Client: My target is a TLDc domain-containing protein from Ovalentaria, possibly just one domain of it: IILSHLLIASTNKLFFFQVFGAFCSDPFRVSKYCYGTGETFLFSFNPDFQQYRWSGENSYFVSGNWESLQIGGGGGGFALWLDADLYHGASFSCPTFHNAPLSTHEDFIVQDVEVWTVQN

The starting nanobody is: QWQLVESGGGLVQAGGSLRLSCTASGFTYGIAMMGWYRQTAGNEREWVAFIISSGSTGYADSVKGRFTISRDNAKNTVYLQMNSLKPEDTAVYYCATVAFEPGPRYYLELYWGQGTPVTVSS

What does the site look like?

Consultant: It is mostly strands. The target offers hydrophobic side chains, including Phe23, Phe41, Phe43, Phe45, Phe49 and Val118, largely to the binder's CDR3, while its acidic Asp112 and Glu114 meet serines in CDR2. Numbering is sequential along each chain and follows no antibody scheme. All structures and outcomes here are computed, and none is confirmed by experiment.

Client: What would you expect L108R to do to binding in the first trial?

Consultant: Probably weaken it greatly, by prediction, against the start. The start remains our reference, meaning the best design so far. Leu108 in CDR3 nestles among target Phe41, Phe43 and Phe49, and its backbone hydrogen-bonds to target Gln51. With arginine, no reliable binding arrangement emerges, plausibly because a charge is costly to bury among those rings.

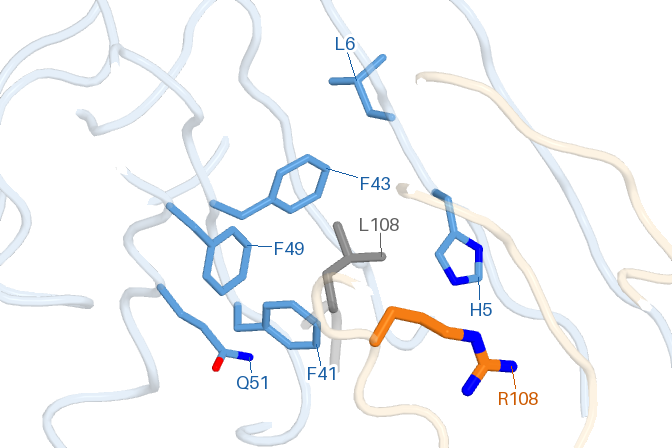
L108R is shown near target Phe41, Phe43, Phe49 and Gln51, with the old side chain gray, the new one orange and target residues blue. These views use one predicted model apiece and draw its polar contacts as dashes; some don't hold up in repeat predictions, and the text doesn't count them.

Client: Would T57A hurt how the binder sticks?

Consultant: No, it is predicted to help, and it joins the reference. This CDR2 position only grazes target Phe17 with either side chain. Nearby, binder Ser54 gains a hydrogen bond to target Asp112, so the benefit may come indirectly, from how the loop settles.

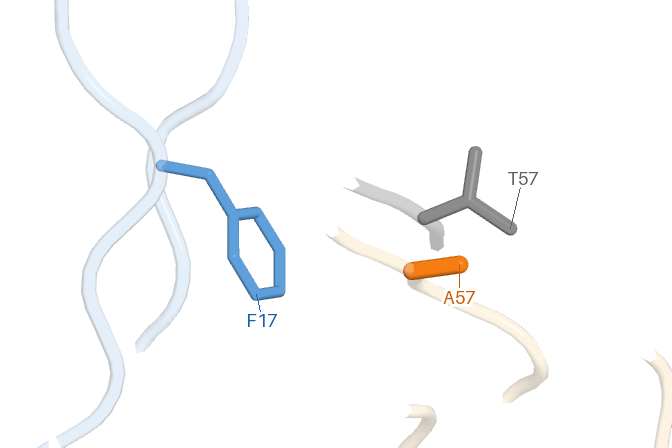
T57A is shown beside target Phe17.

Client: What's F100G likely to do to binding?

Consultant: The prediction is that it diminishes it, so the reference stands. Phe100 in CDR3 rests against target His5, Phe23 and Val118, whereas glycine keeps no stable contact. Removing the ring probably uncovers hydrophobic surface and may loosen the loop.

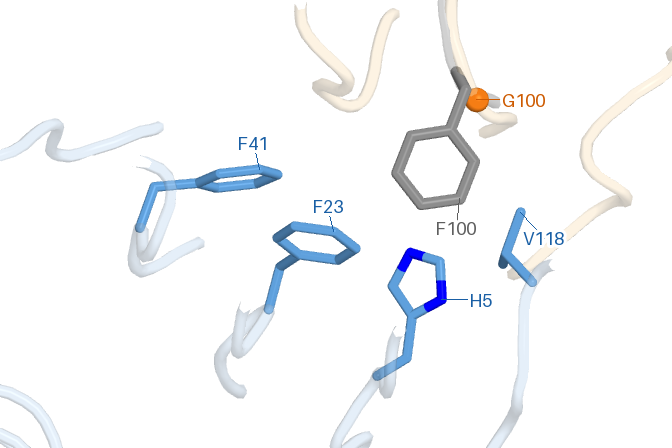
F100G is shown with target His5, Phe23, Phe41 and Val118.

Client: Will the target be bound less tightly after I31L+F100M+L108I?

Consultant: Yes, less tightly as modelled, so the set is dropped. In CDR1, Leu31 skims target Trp116 as isoleucine does. Binder Met100 keeps target Phe23 and Val118 but loses His5, and binder Ile108 retains all of leucine's partners. Binder Val98 also loses its packing against target Phe49. The CDR3 fit may be poorer, but no single mutation can be blamed.

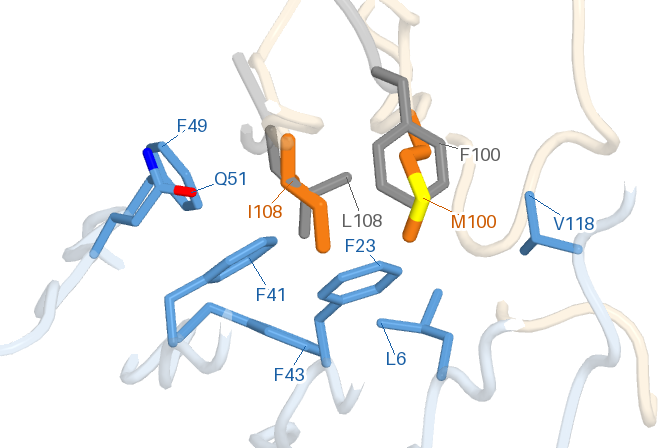
F100M+L108I is shown with target Phe23, Phe41, Phe43, Phe49 and Val118.

Client: What effect, if any, would you expect from G58A?

Consultant: I expect weaker binding, so Gly58 stays in CDR2. Alanine turns a glancing contact with target Phe17 into real packing, which doesn't explain the loss. Perhaps the backbone here needs glycine's freedom.

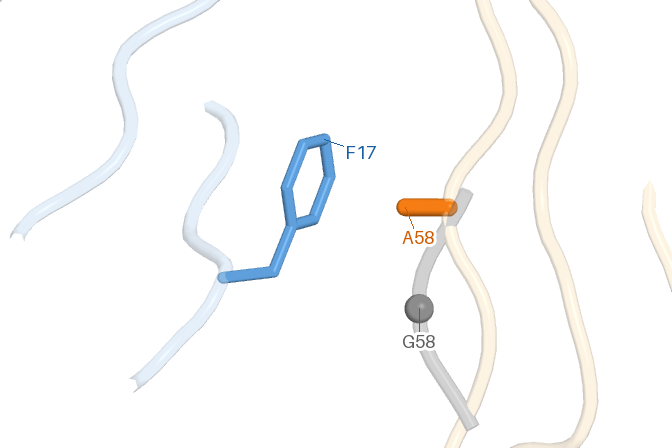
G58A is shown next to target Phe17.

Client: Would S53V hurt the binder's hold?

Consultant: No, no real effect is predicted, and the reference is unchanged. Binder Ser53 hydrogen-bonds to target Glu114 through both backbone and side chain. Valine gives up those bonds and leans on target Trp116, so hydrophobic contact may offset the polar loss.

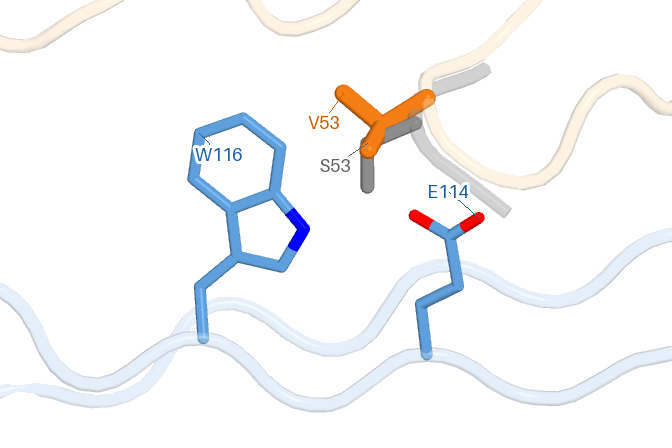
S53V is shown with target Glu114 and Trp116.

Client: What's V98I+F100L+L110M likely to do?

Consultant: It is predicted to enhance binding greatly, and all three CDR3 mutations enter the reference. Ile98 lies against target Phe49, as valine does. Leu100 holds target Phe23 and Val118 but lets go of His5. Where Leu110 presses on target Phe49, Met110 only brushes that ring and target Phe45. These contacts don't account for so large a gain. The new shapes may fit the aromatic surface better together, but the credit belongs to the set.

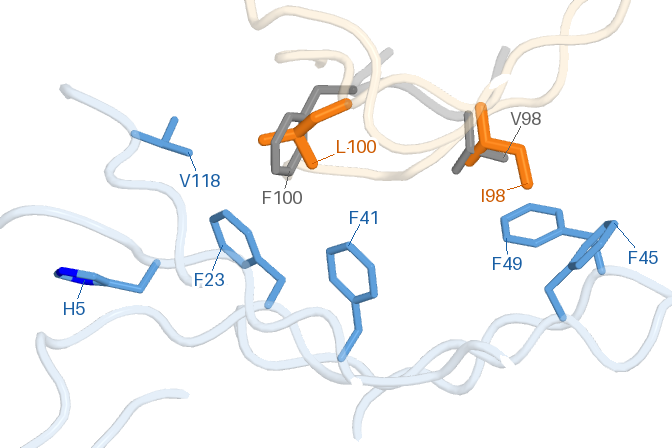
V98I+F100L is shown with target Phe23, Phe45, Phe49 and Val118.

Client: Will the target be held less tightly after R105S?

Consultant: No, about equally tightly in the prediction, so Arg105 stays in CDR3. Arginine lightly touches target Gly38 and Arg53, and serine is just as marginal near target Glu39 and Arg53. Removing a positive charge near another might help, but this position seems too loosely engaged for it to matter.

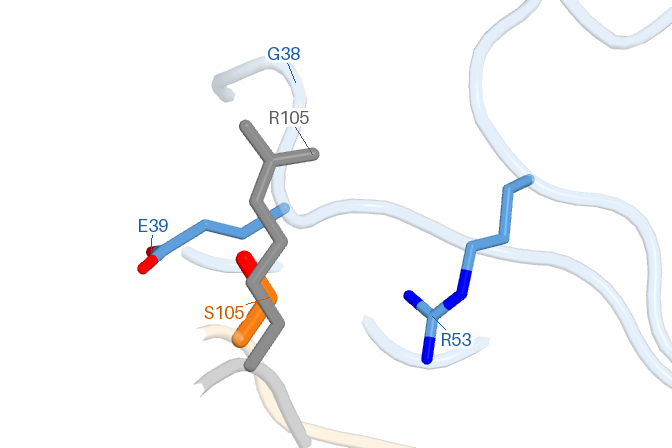
R105S is shown near target Gly38, Glu39 and Arg53.

Client: What would you expect M33I to do to binding strength?

Consultant: Probably nothing, as computed, and it isn't carried forward. Met33 in CDR1 reaches target Val19 and Phe45, while the shorter, branched isoleucine reaches only Val19. That particular contact with Phe45 appears dispensable.

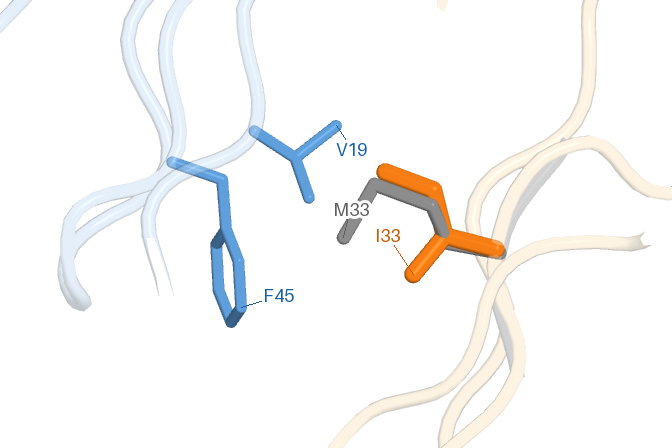
M33I is shown with target Val19 and Phe45.

Client: Would M33Y+A57M+L100M hurt binding?

Consultant: Yes, it's predicted to hurt badly, so the reference holds. Binder Tyr33 keeps target Phe45 but loses Val19, binder Met57 still just grazes target Phe17, and binder Met100 keeps target Phe23 while trading Val118 for Phe41. The binder's framework Trp47 and CDR2 Phe50 both come off target Phe45. Bulky tyrosine might displace them, though this trial can't separate the three mutations.

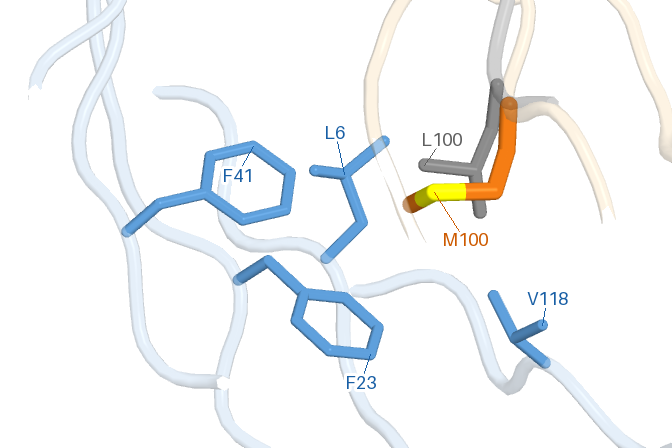
L100M is shown with target Leu6, Phe23, Phe41 and Val118.

Client: What's the likely effect of Y29G+A32I+Y106I?

Consultant: Little change in predicted binding, so the set isn't kept. In CDR1, Gly29 loses tyrosine's contact with target Val118, while Ile32 settles against target Ile8, Phe43 and Trp116, where alanine hardly reaches. In CDR3, Ile106 keeps target Phe23 but loses Val118, Asn120 and a backbone hydrogen bond to Arg53. Elsewhere, binder Leu100 gains target Leu6, and CDR2 loses some of its hold on target Glu114. Gains and losses may cancel.

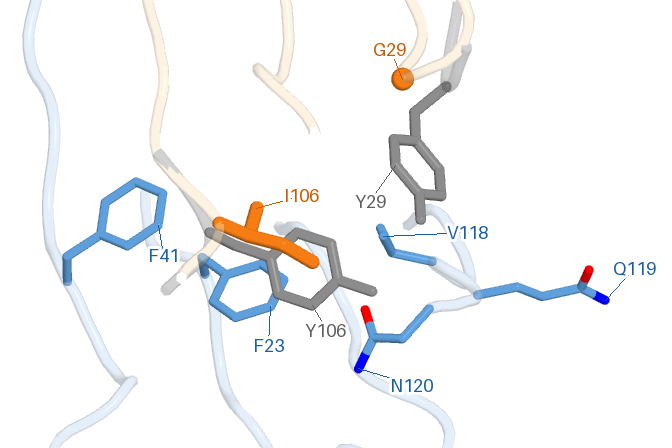
Y29G+Y106I is shown with target Phe23, Val118 and Asn120.

Client: Will binding be less tight after S54D?

Consultant: Yes, it is modelled as less tight, so Ser54 stays. This CDR2 serine hydrogen-bonds to target Asp112 and Glu114. Aspartate contacts Asp112 and keeps the backbone bond to Glu114, but replaces a hydroxyl donor with a negative charge beside both acids. Repulsion is the likely cause. Target Glu114 also loses its packing with binder Ile52 and its backbone bond from binder Ser53.

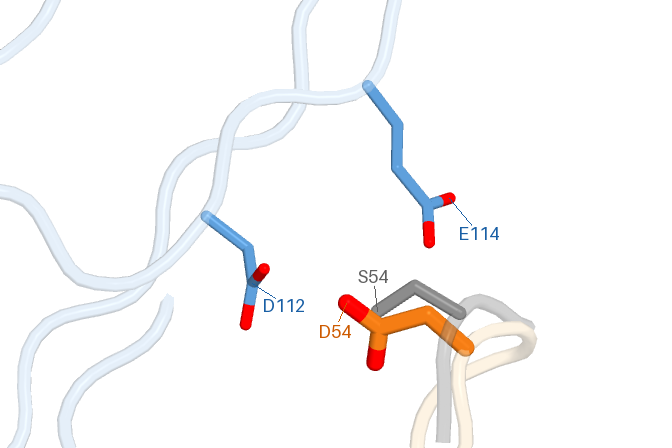
S54D is shown with target Asp112 and Glu114.

Client: What do you expect from Y29Q?

Consultant: I expect about the same binding, and the reference keeps tyrosine. Binder Tyr29 lies on target Val118, whereas glutamine only skims that residue and target Trp116. This suggests that the CDR1 ring contributes little.

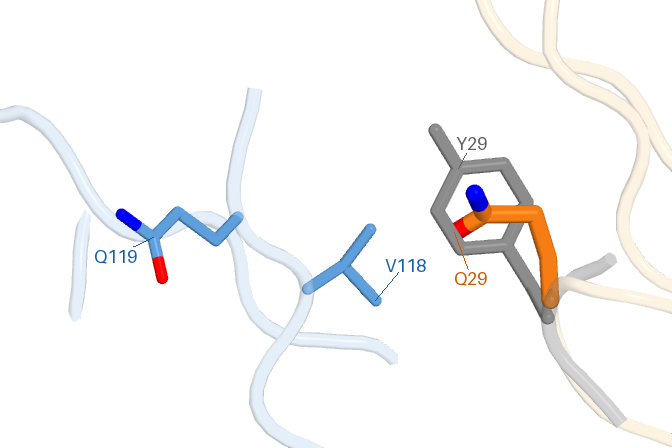
Y29Q is shown near target Val118 and Gln119.

Client: Would A32F hurt how it sticks?

Consultant: No, the prediction shows no real effect, and Ala32 stays. Alanine scarcely meets target Leu6, Ile8 and Trp116, while phenylalanine packs against them all and target Phe43. Binder Ile52 loses contact with target Glu114. There seems to be room for a ring here, but no clear reward for filling it.

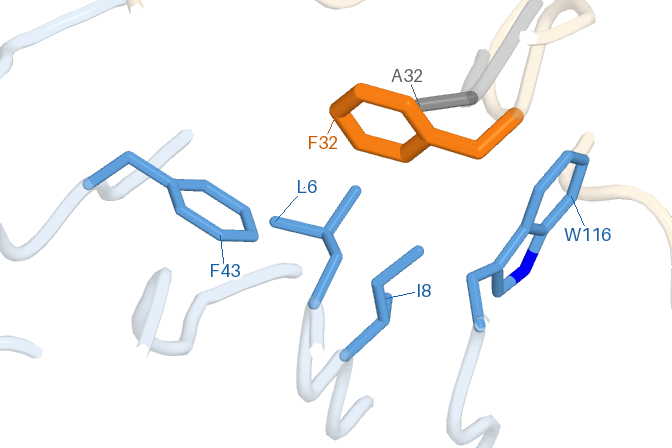
A32F is shown with target Leu6, Ile8, Phe43 and Trp116.

Client: What's S53G+R105Y+Y106D likely to do?

Consultant: It is expected to diminish binding sharply, so the set is dropped. Binder Gly53 keeps only the backbone bond to target Glu114, and binder Tyr105 merely brushes target Arg53. Binder Asp106 retains target Phe23 and the backbone bond to Arg53, but loses Val118 and Asn120. A charge against that largely hydrophobic patch is a plausible cost, though it isn't tested alone.

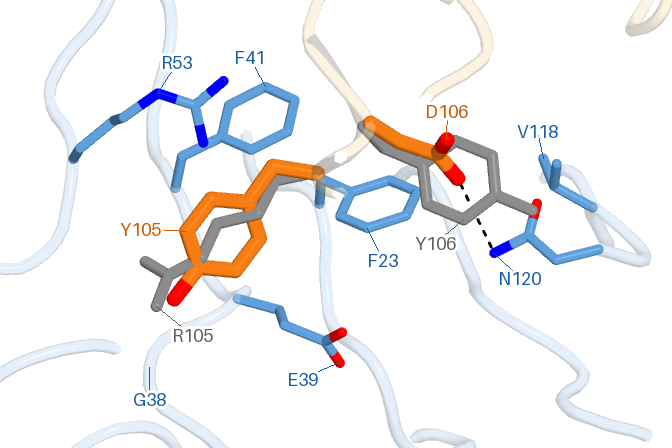
R105Y+Y106D is shown with target Phe23, Arg53, Val118 and Asn120.

Client: Will the target be bound less tightly after Y106F?

Consultant: No, more tightly by prediction, and this becomes the reference. Like tyrosine, binder Phe106 covers target Phe23, Val118 and Asn120 and makes a backbone bond to target Arg53. Target Glu114 loses packing from binder Ile52 and a side-chain bond from binder Ser54, so the contacts don't explain the gain. Possibly the ring sits more easily here without a hydroxyl to strip of water.

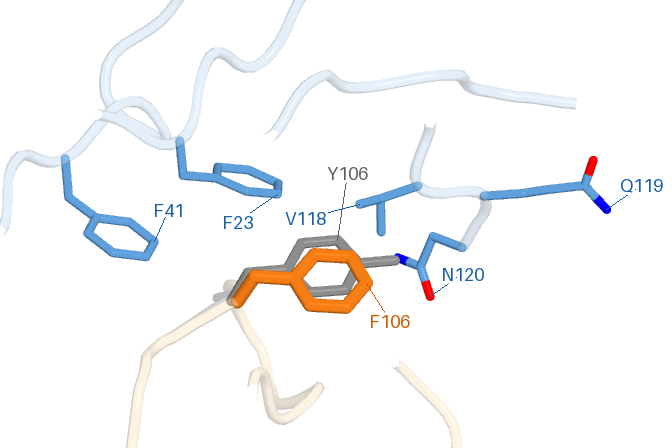
Y106F is shown with target Phe23, Phe41, Val118 and Asn120.

Client: Which design comes out best overall?

Consultant: The one carrying T57A+V98I+F100L+Y106F+L110M. It is predicted to bind far better than the start, with a confidently modelled interface: QWQLVESGGGLVQAGGSLRLSCTASGFTYGIAMMGWYRQTAGNEREWVAFIISSGSAGYADSVKGRFTISRDNAKNTVYLQMNSLKPEDTAVYYCATIALEPGPRFYLEMYWGQGTPVTVSS

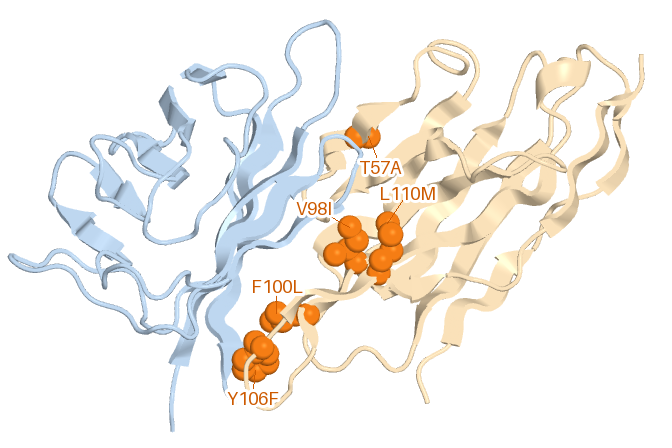
The whole final complex is shown with the target pale blue, the binder pale orange and the side chains that differ from the start as orange spheres.

Client: So what does this target want from a binder?

Consultant: The predictions favor a hydrophobic CDR3, with Leu108 among target Phe41, Phe43 and Phe49, Leu100 and Phe106 over target Phe23 and Val118, and Ile98 on target Phe49. Binder Ile98, Leu100 and Met110 are supported only as a set. Binder Met33, Trp47 and Phe50 cover target Phe45.

In CDR2 they favor small, uncharged residues: Ser54 and Ser56 bonding to the target's stretch from Gln111 to Glu114, followed by Ala57 and Gly58. Binder positions 29, 32, 33, 53 and 105 tolerate the single mutations tried, without gain.

They disfavor arginine at binder position 108, aspartate at 54, glycine at 100 and alanine at 58. Tyr33, Met100 and Asp106 in the binder are suspect too, though each appears only in combinations.